The binder covers a largely helical surface, edged by loops, on a glycosyl transferase family 1 domain-containing protein from the Microgenomates group. The starting design is a 74-residue minibinder that faces this surface mainly with its first two helices. All structures and effects reported here come from computational prediction, and none is measured.

Target sequence: MAQHSKIIIGTQAKAIFIGRLDEDTGIAAYRRLAKLRHIKLVEYTNTPDAAKFLPLFDYAFVSRYLTILEALKAGIAVFAHYNNPIKYDYLTLTPFVKYIHIFSDPLTVNLKIDPGEISQGQKWARTQTWSKLAKVYERLWQK

Starting binder sequence: QSISELFRIVLPIFADMIRAIIKKGKGDKDRVKKFILFPLNDIPYEIGEEPISYEELSDEFFDEFMRLLDKKRQ

Predicted structure:
């Protein structure tokens, strides 16, 4: 909505959070990051279809495997928060770790993202969920 | 029952990650149990259901998960 805008500093970056409002989703850290960097944060909680909104945003503040895959497929930058060593292991052991930006302290986050990284992550993500499941069912378990 | 169905769904996606943390956490069953809650809960979170708590992940269910993981590897 830009009807009332006069000359202001460019378009504010927007981030989407998808997840539950608890410690494991990192919402407190994401809210702090958004405040520190003047990002408009839209939060979707308990919203099963929220991933359809991902393409509308500049950043995805998401930290769950399947949600991260959806964000990578949408072609937006992913920032995944951890606050303990088990979540750190979970994020760093993913096959997409090189396409996401993992952080603990919001003050350390670099929002400057290479568009090539976004494109490569999107291309990779589009081959993952469906083909792996289909391959497993066809070859090992069932069809 | 529903936990067992979640195991079958997550194993083909997360098997390598789970095997890596088992190796890393050698002998620390508690650490491995806490780790596997993350992939187990990706489905409930995606579909808006209540997550599985650590307390719900009984030793019996964990042992069954480990058996399924070994079977899937073969």
């Amino acid at each position: 909505m830009a009807q009332h805008s006069k000359i202001i500093i460019g378009t504010q970056a927007k981030a989407i959070f998808i997840g539950r409002l608890d410690e494991d989703t990192g919402i407190a850290a994401y809210r702090r990051l958004a405040k520190l960097r003047h990002i408009k944060l839209v939060e979707y909680t308990n919203t099963p279809d929220a991933a359809k909104f991902l393409p509308l945003f500049d950043y995805a503040f998401v930290s769950r495997y399947l949600t991260i895959l959806e964000a990578l497929k949408a072609g937006i930058a992913v920032f995944a928060h951890y606050n303990n060593p088990i979540k750190y292991d979970y994020l760093t052991l993913t096959p997409f770790v090189k396409y996401i930006h993992i952080f603990s302290d919001p003050l350390t986050v670099n929002l400057k993202i290479d568009p090539g990284e976004i494109s490569q992550g999107q291309k990779w993500a589009r081959t993952q969920t469906w083909s792996k499941l289909a391959k497993v069912y066809e070859r090992l378990w069932q069809k | 029952q529903s936990i067992s169905e979640l195991f079958r769904i997550v194993l083909p996606i997360f098997a390598d990650m789970i095997r890596a943390i088992i190796k890393k956490g050698k002998g620390d069953k508690d650490r491995v149990k806490k780790f596997i809650l993350f992939p187990l809960n990706d489905i409930p979170y995606e579909i808006g259901e209540e997550p599985i708590s650590y307390e719900e992940l009984s030793d019996e269910f964990f042992d069954e998960f480990m058996r399924l993981l070994d079977k899937k590897r073969q």

Each step applies edits to the binder and compares the variant with the baseline, the best design up to that point.

Step 1 makes the edit Lys72Tyr in the third helix, where the lysine rests against target Trp141. The edit renders the binder more potent in predicted binding and enters the baseline. The tyrosine has no persistent target contact, while binder Ile21 now touches target Leu93. Any benefit is probably indirect.

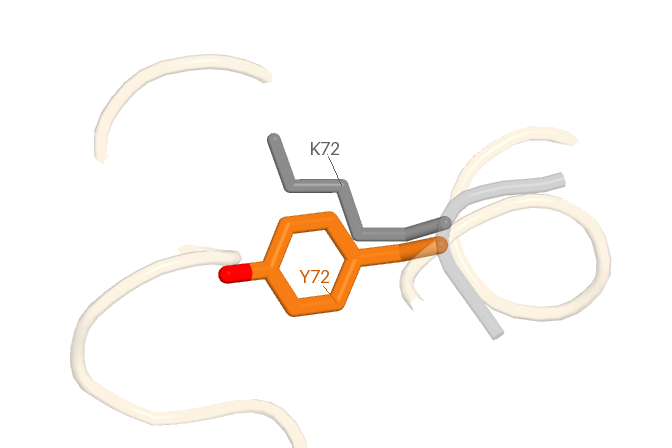
Lys72Tyr with the old binder laid onto the new pose, the old side chain gray and the new one orange; target residues, blue in the close-ups, are too distant to be drawn here. The close-ups each come from a single predicted structure, whose polar contacts are dashed; the discussion ignores those that don't recur across predictions.

Step 2 combines Ile21Arg, Asp42Glu and Glu46Val. Ile21 touches target Asp89 and Leu93, and Glu46 touches target Leu66. Asp42 forms a salt bridge with target Arg64, hydrogen-bonds to Tyr90 and contacts Leu66. With these edits introduced, predicted affinity falls sharply, and the baseline stands. No reliable binding mode emerges. Glutamate keeps the charge at position 42, but its extra length may misplace the carboxylate.

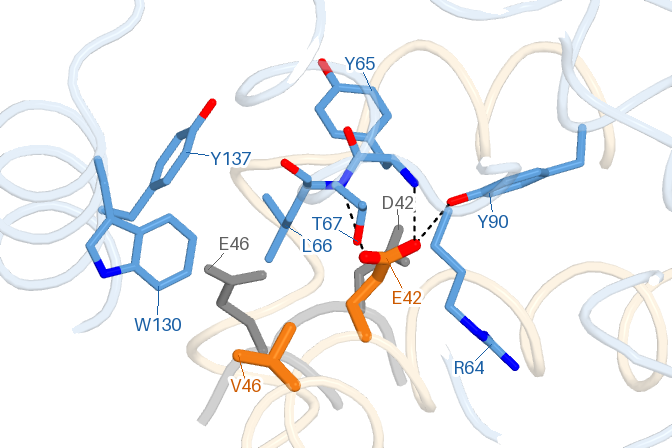
Asp42Glu and Glu46Val beside target Arg64, Tyr65, Leu66 and Tyr90.

Step 3 pairs Phe14Met with Lys34Arg, replacing residues that lie against target Tyr65 and Ile86, respectively. The change badly hurts predicted binding and is discarded. The binder's placement becomes uncertain. Losing an aromatic partner for target Tyr65 is a plausible cause, although the edits are not separated.

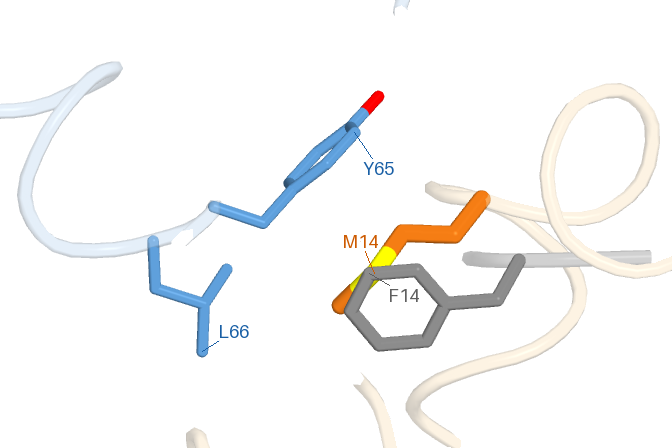
Phe14Met beside target Tyr65 and Leu66.

Step 4 introduces Phe14Gly, Phe35Leu, Asp42Glu and Tyr45His. Besides Phe14 and Asp42, it alters Phe35, which covers target Ile86, Asp89 and Tyr90, and Tyr45, which meets target Arg20, Glu23 and Arg64. The computed verdict is a probable impairment, so the baseline is unchanged. The complex is poorly defined, perhaps because three large aromatic side chains shrink or disappear together.

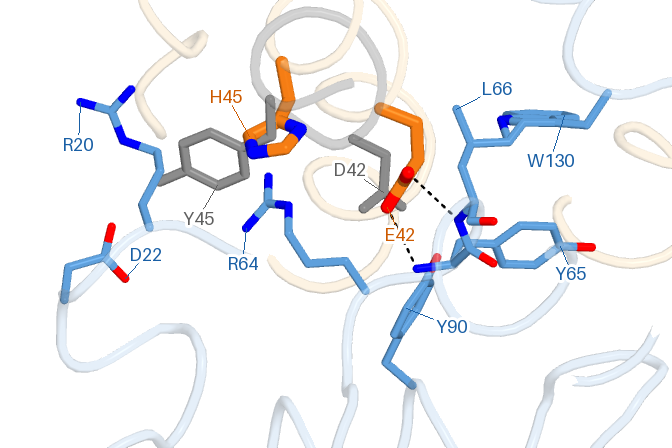
Asp42Glu and Tyr45His near target Arg20, Arg64, Tyr65 and Tyr90.

Step 5 makes Leu6Glu, at a first-helix position without stable target contact, and Lys34Ile, next to target Ile86. Predicted binding shows a large loss relative to the baseline, and neither edit is kept. No dependable pose is found. A charge at position 6 might disturb the binder's own core, but the contacts do not settle the cause.

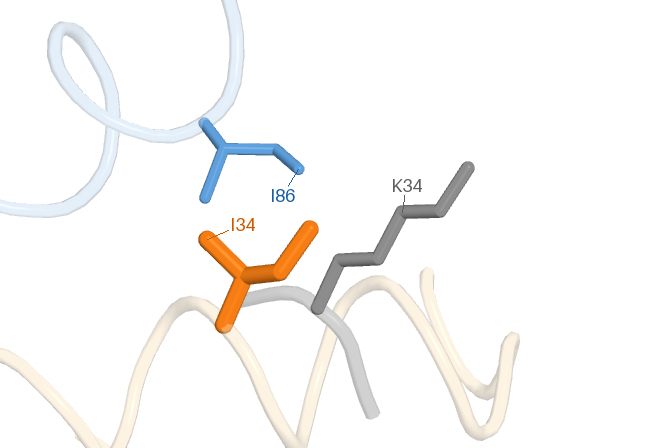
Lys34Ile beside target Ile86.

Step 6 combines Ile13Trp, Arg31His, Asp42Phe and Tyr45Asp. Ile13 contacts target Tyr65 and Leu133, Arg31 pairs with target Asp89, and Asp42 and Tyr45 both adjoin target Arg64. This sequence is predicted to bind much more loosely and is dropped. Its orientation on the target is unresolved. Phenylalanine cannot reproduce the polar bonds of Asp42, and tryptophan may crowd position 13.

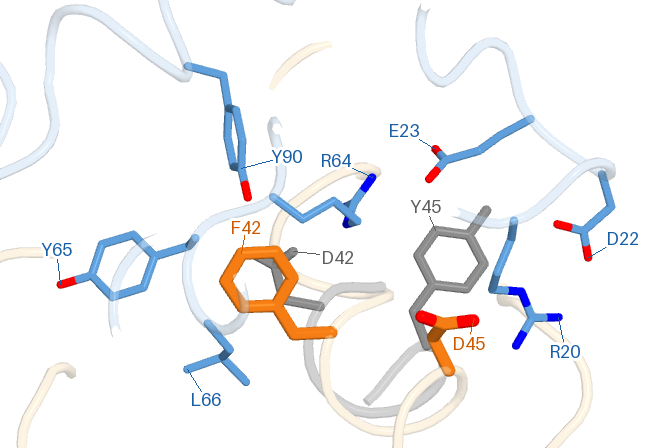
Asp42Phe and Tyr45Asp, laid onto the earlier pose, near target Arg20, Glu23, Arg64 and Tyr90.

Step 7 applies Leu6Gly, Ile21Lys, Pro39Val and Glu46Asp. Leu6 has no regular target partner, whereas Ile21 touches target Asp89 and Leu93, Pro39 target Tyr90, and Glu46 target Leu66. The edits render the binder far less potent in predicted binding and are rejected. The variant has no trustworthy placement. Glycine could weaken the first helix, one of several possible causes.

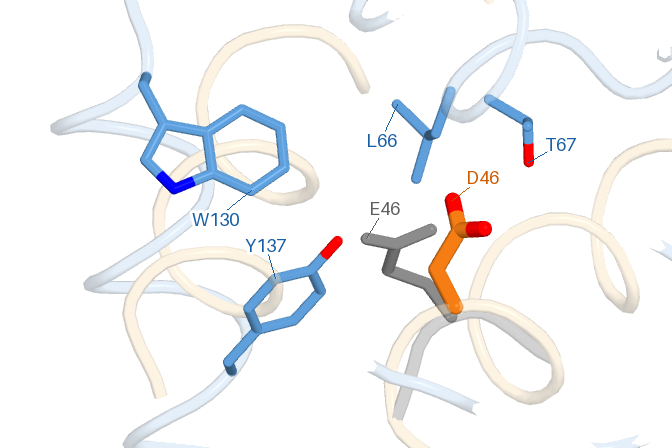
Glu46Asp, laid onto the earlier pose, near target Leu66, Thr67 and Tyr137.

Step 8 makes Ile9Ala, Lys24Tyr and Ile43Asn. The isoleucines contact target Leu140 and Tyr137, respectively, and Lys24 forms a salt bridge with target Asp89. With these edits, computed affinity drops steeply, leaving the baseline in place. The docking is uncertain, plausibly because nonpolar bulk and a charge pair are removed at once.

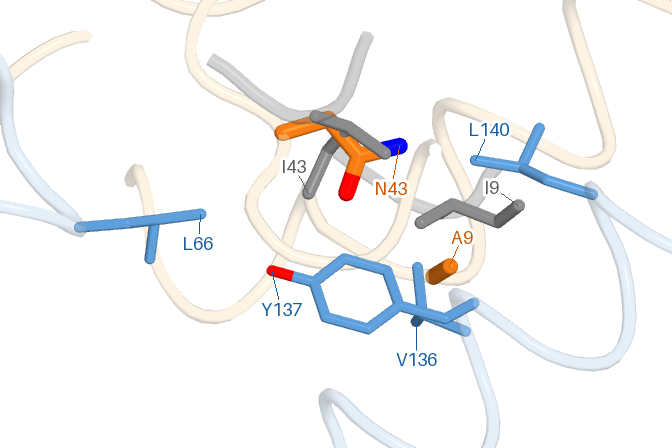
Ile43Asn and Ile9Ala, laid onto the earlier pose, near target Leu66, Val136, Tyr137 and Leu140.

Step 9 combines Met17Gln, Arg31Lys, Lys34Gln and Tyr45Phe. Met17 lies against target Tyr65, Tyr90, Leu93 and Thr94. Arg31 pairs with target Asp89, Lys34 touches target Ile86, and Tyr45 meets target Arg20, Glu23 and Arg64. The change helps predicted binding, and all four edits join the baseline.

Gln17 hydrogen-bonds to the backbone of target Tyr90 while still touching that residue and Leu93. Phe45 keeps the tyrosine's partners, suggesting that the hydroxyl is dispensable, and Lys31 and Gln34 make no steady contact. Glutamine offers a polar tip on a side chain of about methionine's length, which may explain the gain, although no edit is isolated.

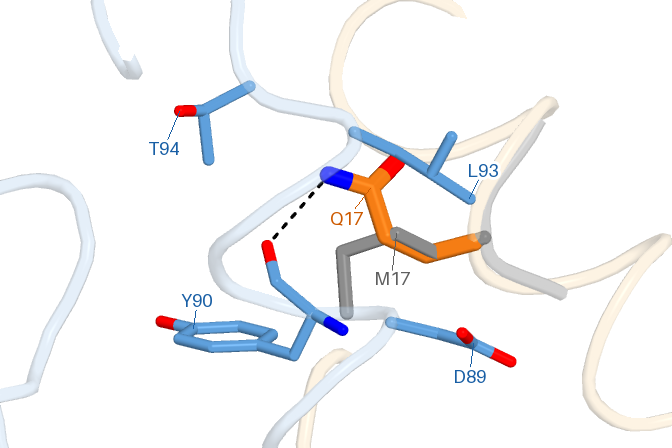
Met17Gln, with the old binder laid onto the new pose, near target Asp89, Tyr90, Leu93 and Thr94.

Step 10 introduces Glu5Asp, Phe38Tyr and Phe45Leu. Glu5 touches target Leu140. Phe38 contacts target Arg64, Lys87 and Tyr90, with a backbone hydrogen bond to Arg64, and Phe45 covers target Arg20, Glu23 and Arg64. The predicted effect is an impairment, and the baseline holds.

The binder shifts on the target. Tyr38 hydrogen-bonds to target Asp24 but loses Arg64, Leu45 no longer reaches target Glu23, and Asp5 only grazes target Trp141. The new hydrogen bond apparently does not offset the contacts surrendered.

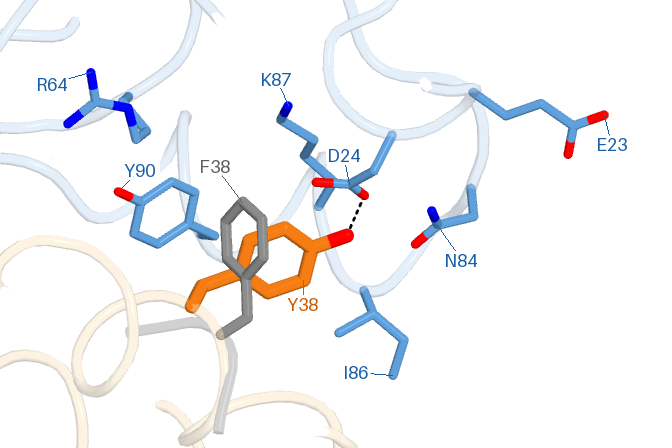
Phe38Tyr near target Asp24, Arg64, Ile86, Lys87 and Tyr90.

Step 11 makes Ile13Lys, Ile21Leu, Phe38Met and Glu46Gln. On the target, Ile13 touches Tyr65 and Leu133, Ile21 now touches Ile86, Phe38 adjoins Arg64, Lys87 and Tyr90, and Glu46 meets Leu66. Modelled binding falls far below the baseline, and the set is abandoned. No clear binding mode remains. Placing lysine's charge in a nonpolar contact is one likely cost.

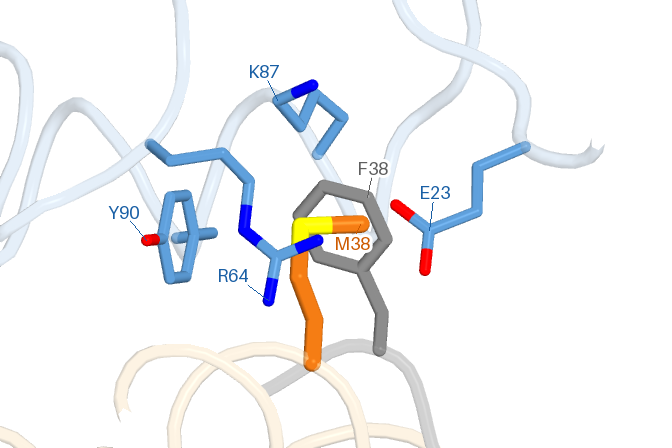
Phe38Met near target Arg64, Lys87 and Tyr90.

Step 12 combines Ser2Trp, Glu5Asn, Asp16Glu and Asn41Tyr. The original residues contact target Trp141, Leu140, Leu93 and, faintly, Arg64, in that order. The sequence is expected to bind far more loosely and is not retained. Its pose is indeterminate. The two added rings might obstruct the fit, but the contacts give no firm explanation.

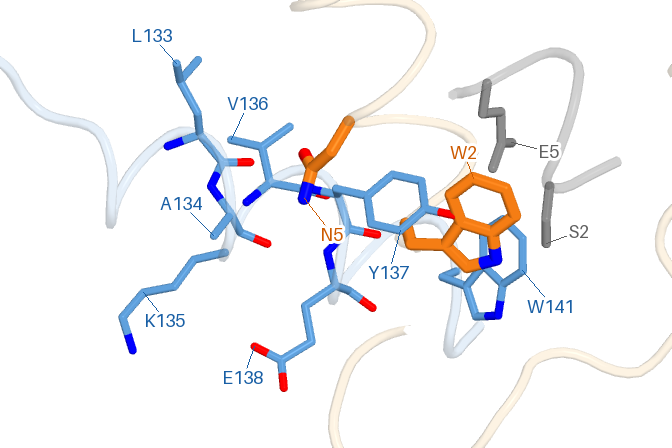
Ser2Trp and Glu5Asn, laid onto the earlier pose, near target Val136, Tyr137 and Trp141.

Step 13 applies Ile21His, Phe38Leu, Glu50Pro and Ile52Val. Ile21 touches target Ile86, and Phe38 sits against target Arg64, Lys87 and Tyr90. The two loop residues have no lasting target contact. These edits render the binder more potent in predicted binding and are carried forward.

His21 hydrogen-bonds to target Asp89. Leu38 keeps the backbone bond to target Arg64 and fits against Ile86, Lys87 and Tyr90. Pro50 brushes target Arg20, and Val52 stays clear. Histidine plausibly suits the acidic neighbor and position 38 appears not to need a ring, but the credit cannot be divided.

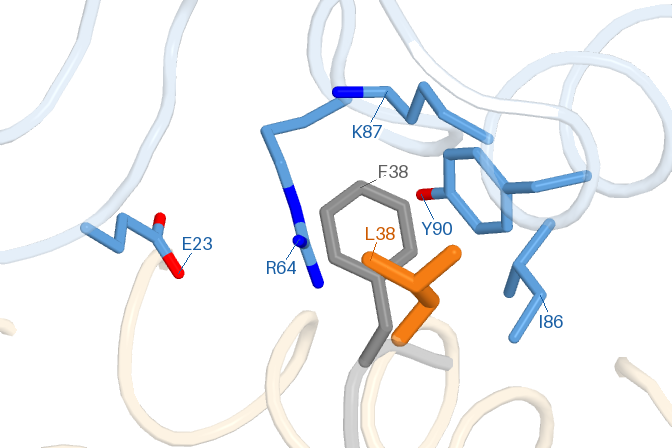
Phe38Leu near target Arg64, Ile86, Lys87 and Tyr90.

Step 14 pairs Glu46Lys with Ile47Leu in the second helix. In this baseline Glu46 hydrogen-bonds to and lies against target Tyr137, and Ile47 contacts target Leu140. With the pair introduced, predicted affinity rises, and the variant becomes the baseline.

Lys46 runs past target Leu66 and forms a salt bridge with Glu70, while Leu47 retains target Leu140. Charge complementarity is the likely reason, although the leucine may contribute. The valine, aspartate and glutamine tried at position 46 in lower-ranked variants cannot form this bridge.

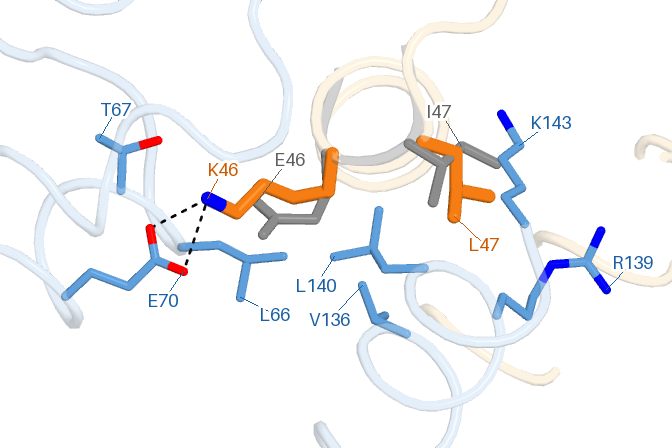
Glu46Lys and Ile47Leu near target Leu66, Glu70 and Leu140.

Step 15 makes Ile13Pro and Glu49Asp. Ile13 touches target Leu133, and the backbone of loop residue Glu49 hydrogen-bonds to target Arg20. The change severely hurts predicted binding and is set aside. The binder cannot be placed with confidence. Proline lacks a backbone amide hydrogen and may distort the first helix.

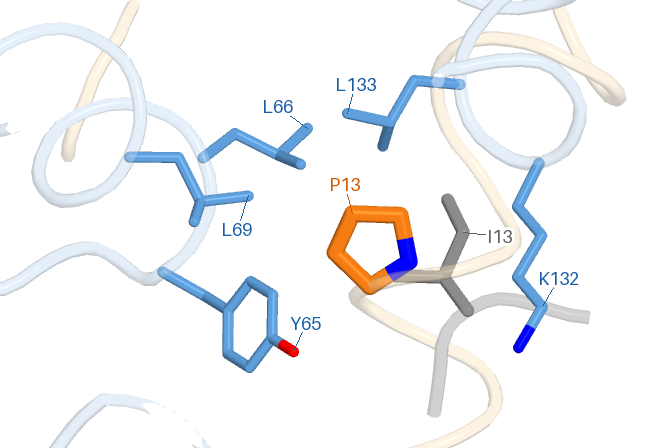
Ile13Pro, laid onto the earlier pose, near target Tyr65, Leu66 and Leu133.

Step 16 combines Ala20Lys, Ile43Val and Pro44Ala. Ala20 contacts target Leu93, Ile43 lightly touches target Leu66 and Val136, and Pro44 skims target Arg20. The computed verdict is a probable improvement, and all three edits enter the baseline.

Lys20 keeps target Leu93, while Val43 and Ala44 remain marginal contacts. Binder Gln17 gains a hydrogen bond to the backbone of target Leu93, and binder Ile13 reaches target Leu66. Binder Asp42 still touches target Arg64 but loses the salt bridge, and binder Leu38 loses its backbone bond there. Replacing a helical proline may let the binder settle differently, so the benefit could be indirect.

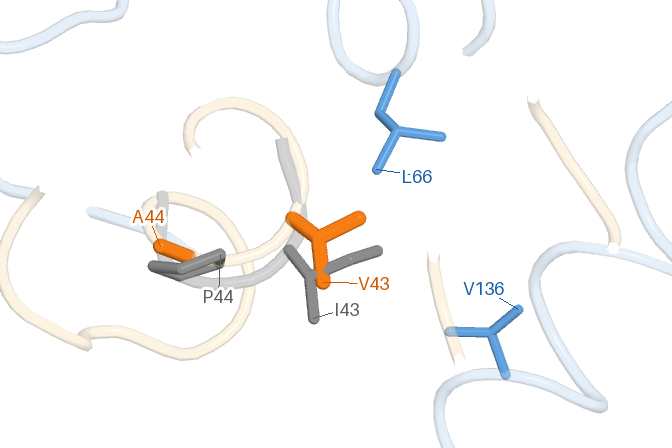
Ile43Val and Pro44Ala with target Leu66 and Val136.

Step 17 introduces Phe14Met, Lys24Met and Pro50Ala. Phe14 rests on target Tyr65, Lys24 forms a salt bridge with target Asp89, and Pro50 grazes target Arg20. Predicted binding shows a large loss, and the baseline is retained.

Met14 touches target Tyr65 and Tyr90, Met24 moves to target Leu93, and Ala50 still grazes target Arg20. The salt bridge disappears, as does the bond from binder Gln17 to the backbone of target Leu93. The added nonpolar contacts seem a poor substitute for these bonds and the ring.

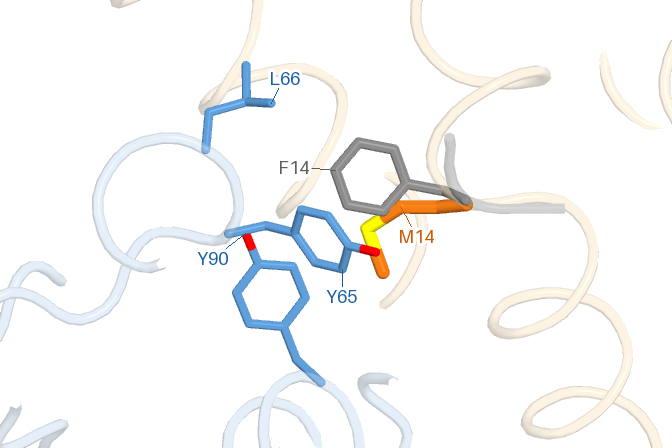
Phe14Met near target Tyr65, Leu66 and Tyr90.

Step 18 makes the single edit Gly25Phe, at a first-helix position with no consistent target contact. This sequence is predicted to bind much more loosely, so glycine stays. Phe25 hardly reaches target Asp89. Binder Gln17 loses its bond to target Leu93 and binder Lys31 its contact with target Ile86, although binder Glu5 gains a salt bridge to target Arg139. Glycine may allow a backbone turn near the helix end that phenylalanine strains.

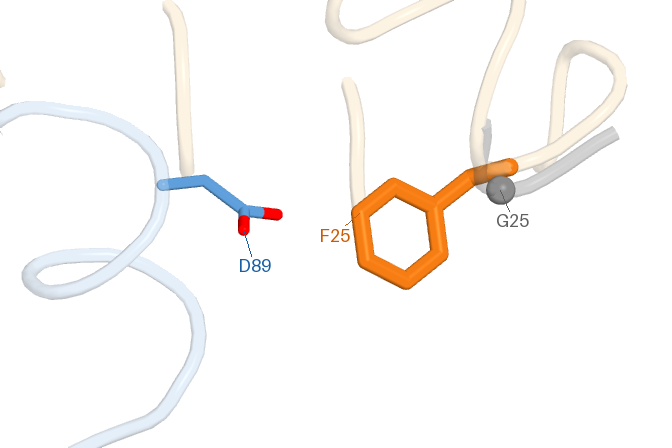
Gly25Phe beside target Asp89.

Step 19 makes Phe14Leu alone, altering the residue against target Tyr65. The edit renders the binder far less potent in predicted binding and is not adopted. Leu14 still touches target Tyr65, but binder Asp42 no longer does. Binder Gln17 again loses its bond to target Leu93, and binder Ile9 trades target Leu140 for Arg139. A new hydrogen bond from binder Lys46 to target Thr67 does not compensate. Nonpolar character alone seems insufficient at position 14, consistent with the methionine and glycine variants.

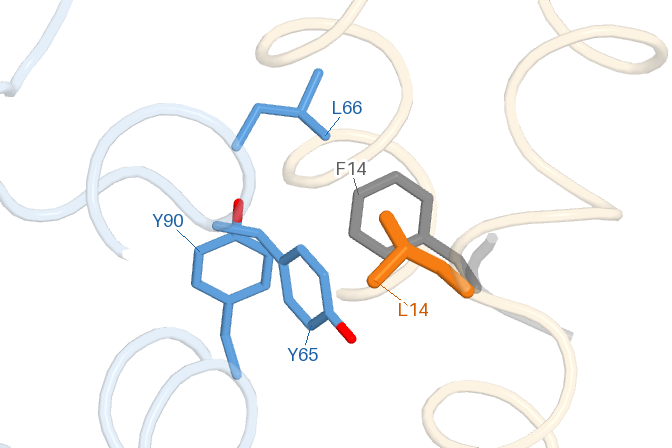
Phe14Leu near target Tyr65, Leu66 and Tyr90.

The best design overall is the baseline from step 16, which accumulates the edits of steps 1, 9, 13, 14 and 16. It ranks far above the starting design in predicted binding, and its interface is modelled with confidence.

Final binder sequence: QSISELFRIVLPIFADQIRKHIKKGKGDKDKVKQFILLPLNDVAFKLGEPPVSYEELSDEFFDEFMRLLDKYRQ

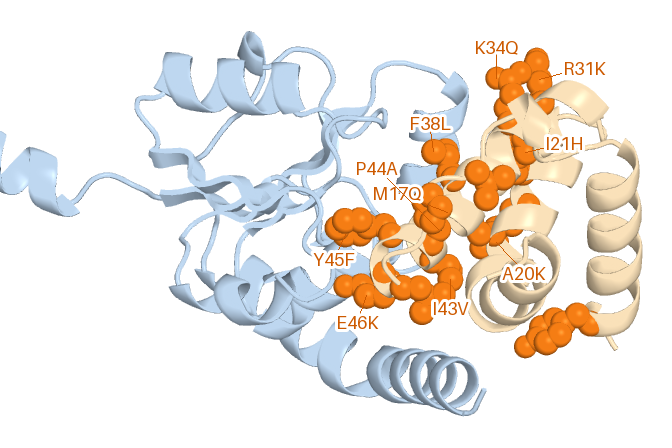
The final complex, with the target pale blue, the binder pale orange and side chains that differ from the start shown as orange spheres.

The predictions favor a binder that surrounds target Tyr65 and Tyr90 with both nonpolar and polar partners. Phenylalanine at binder position 14 faces target Tyr65, while Phe35, Leu38 and Pro39 cover target Tyr90. The short carboxylate of Asp42 hydrogen-bonds to target Tyr90 and to the backbone of Tyr65 and Leu66. The amide of Gln17 reaches the backbone of target Tyr90 and Leu93.

Around this center, the favored designs answer target Asp89 with histidine at binder position 21 and lysine at 24, and target Glu70 with lysine at 46. Phenylalanine at 45 lies against target Arg20 and Arg64. Aliphatic side chains at binder positions 9, 13 and 47 cover target Leu66, Val136 and Leu140.

The clearest changes to avoid, each tested alone, are leucine for binder Phe14 and phenylalanine for binder Gly25. The predictions also disfavor variants that enlarge Asp42, remove the charge of Lys24, replace Leu6 with glutamate or glycine, or put tryptophan, lysine or proline at position 13. Those edits occur only in combinations, so their individual costs remain uncertain.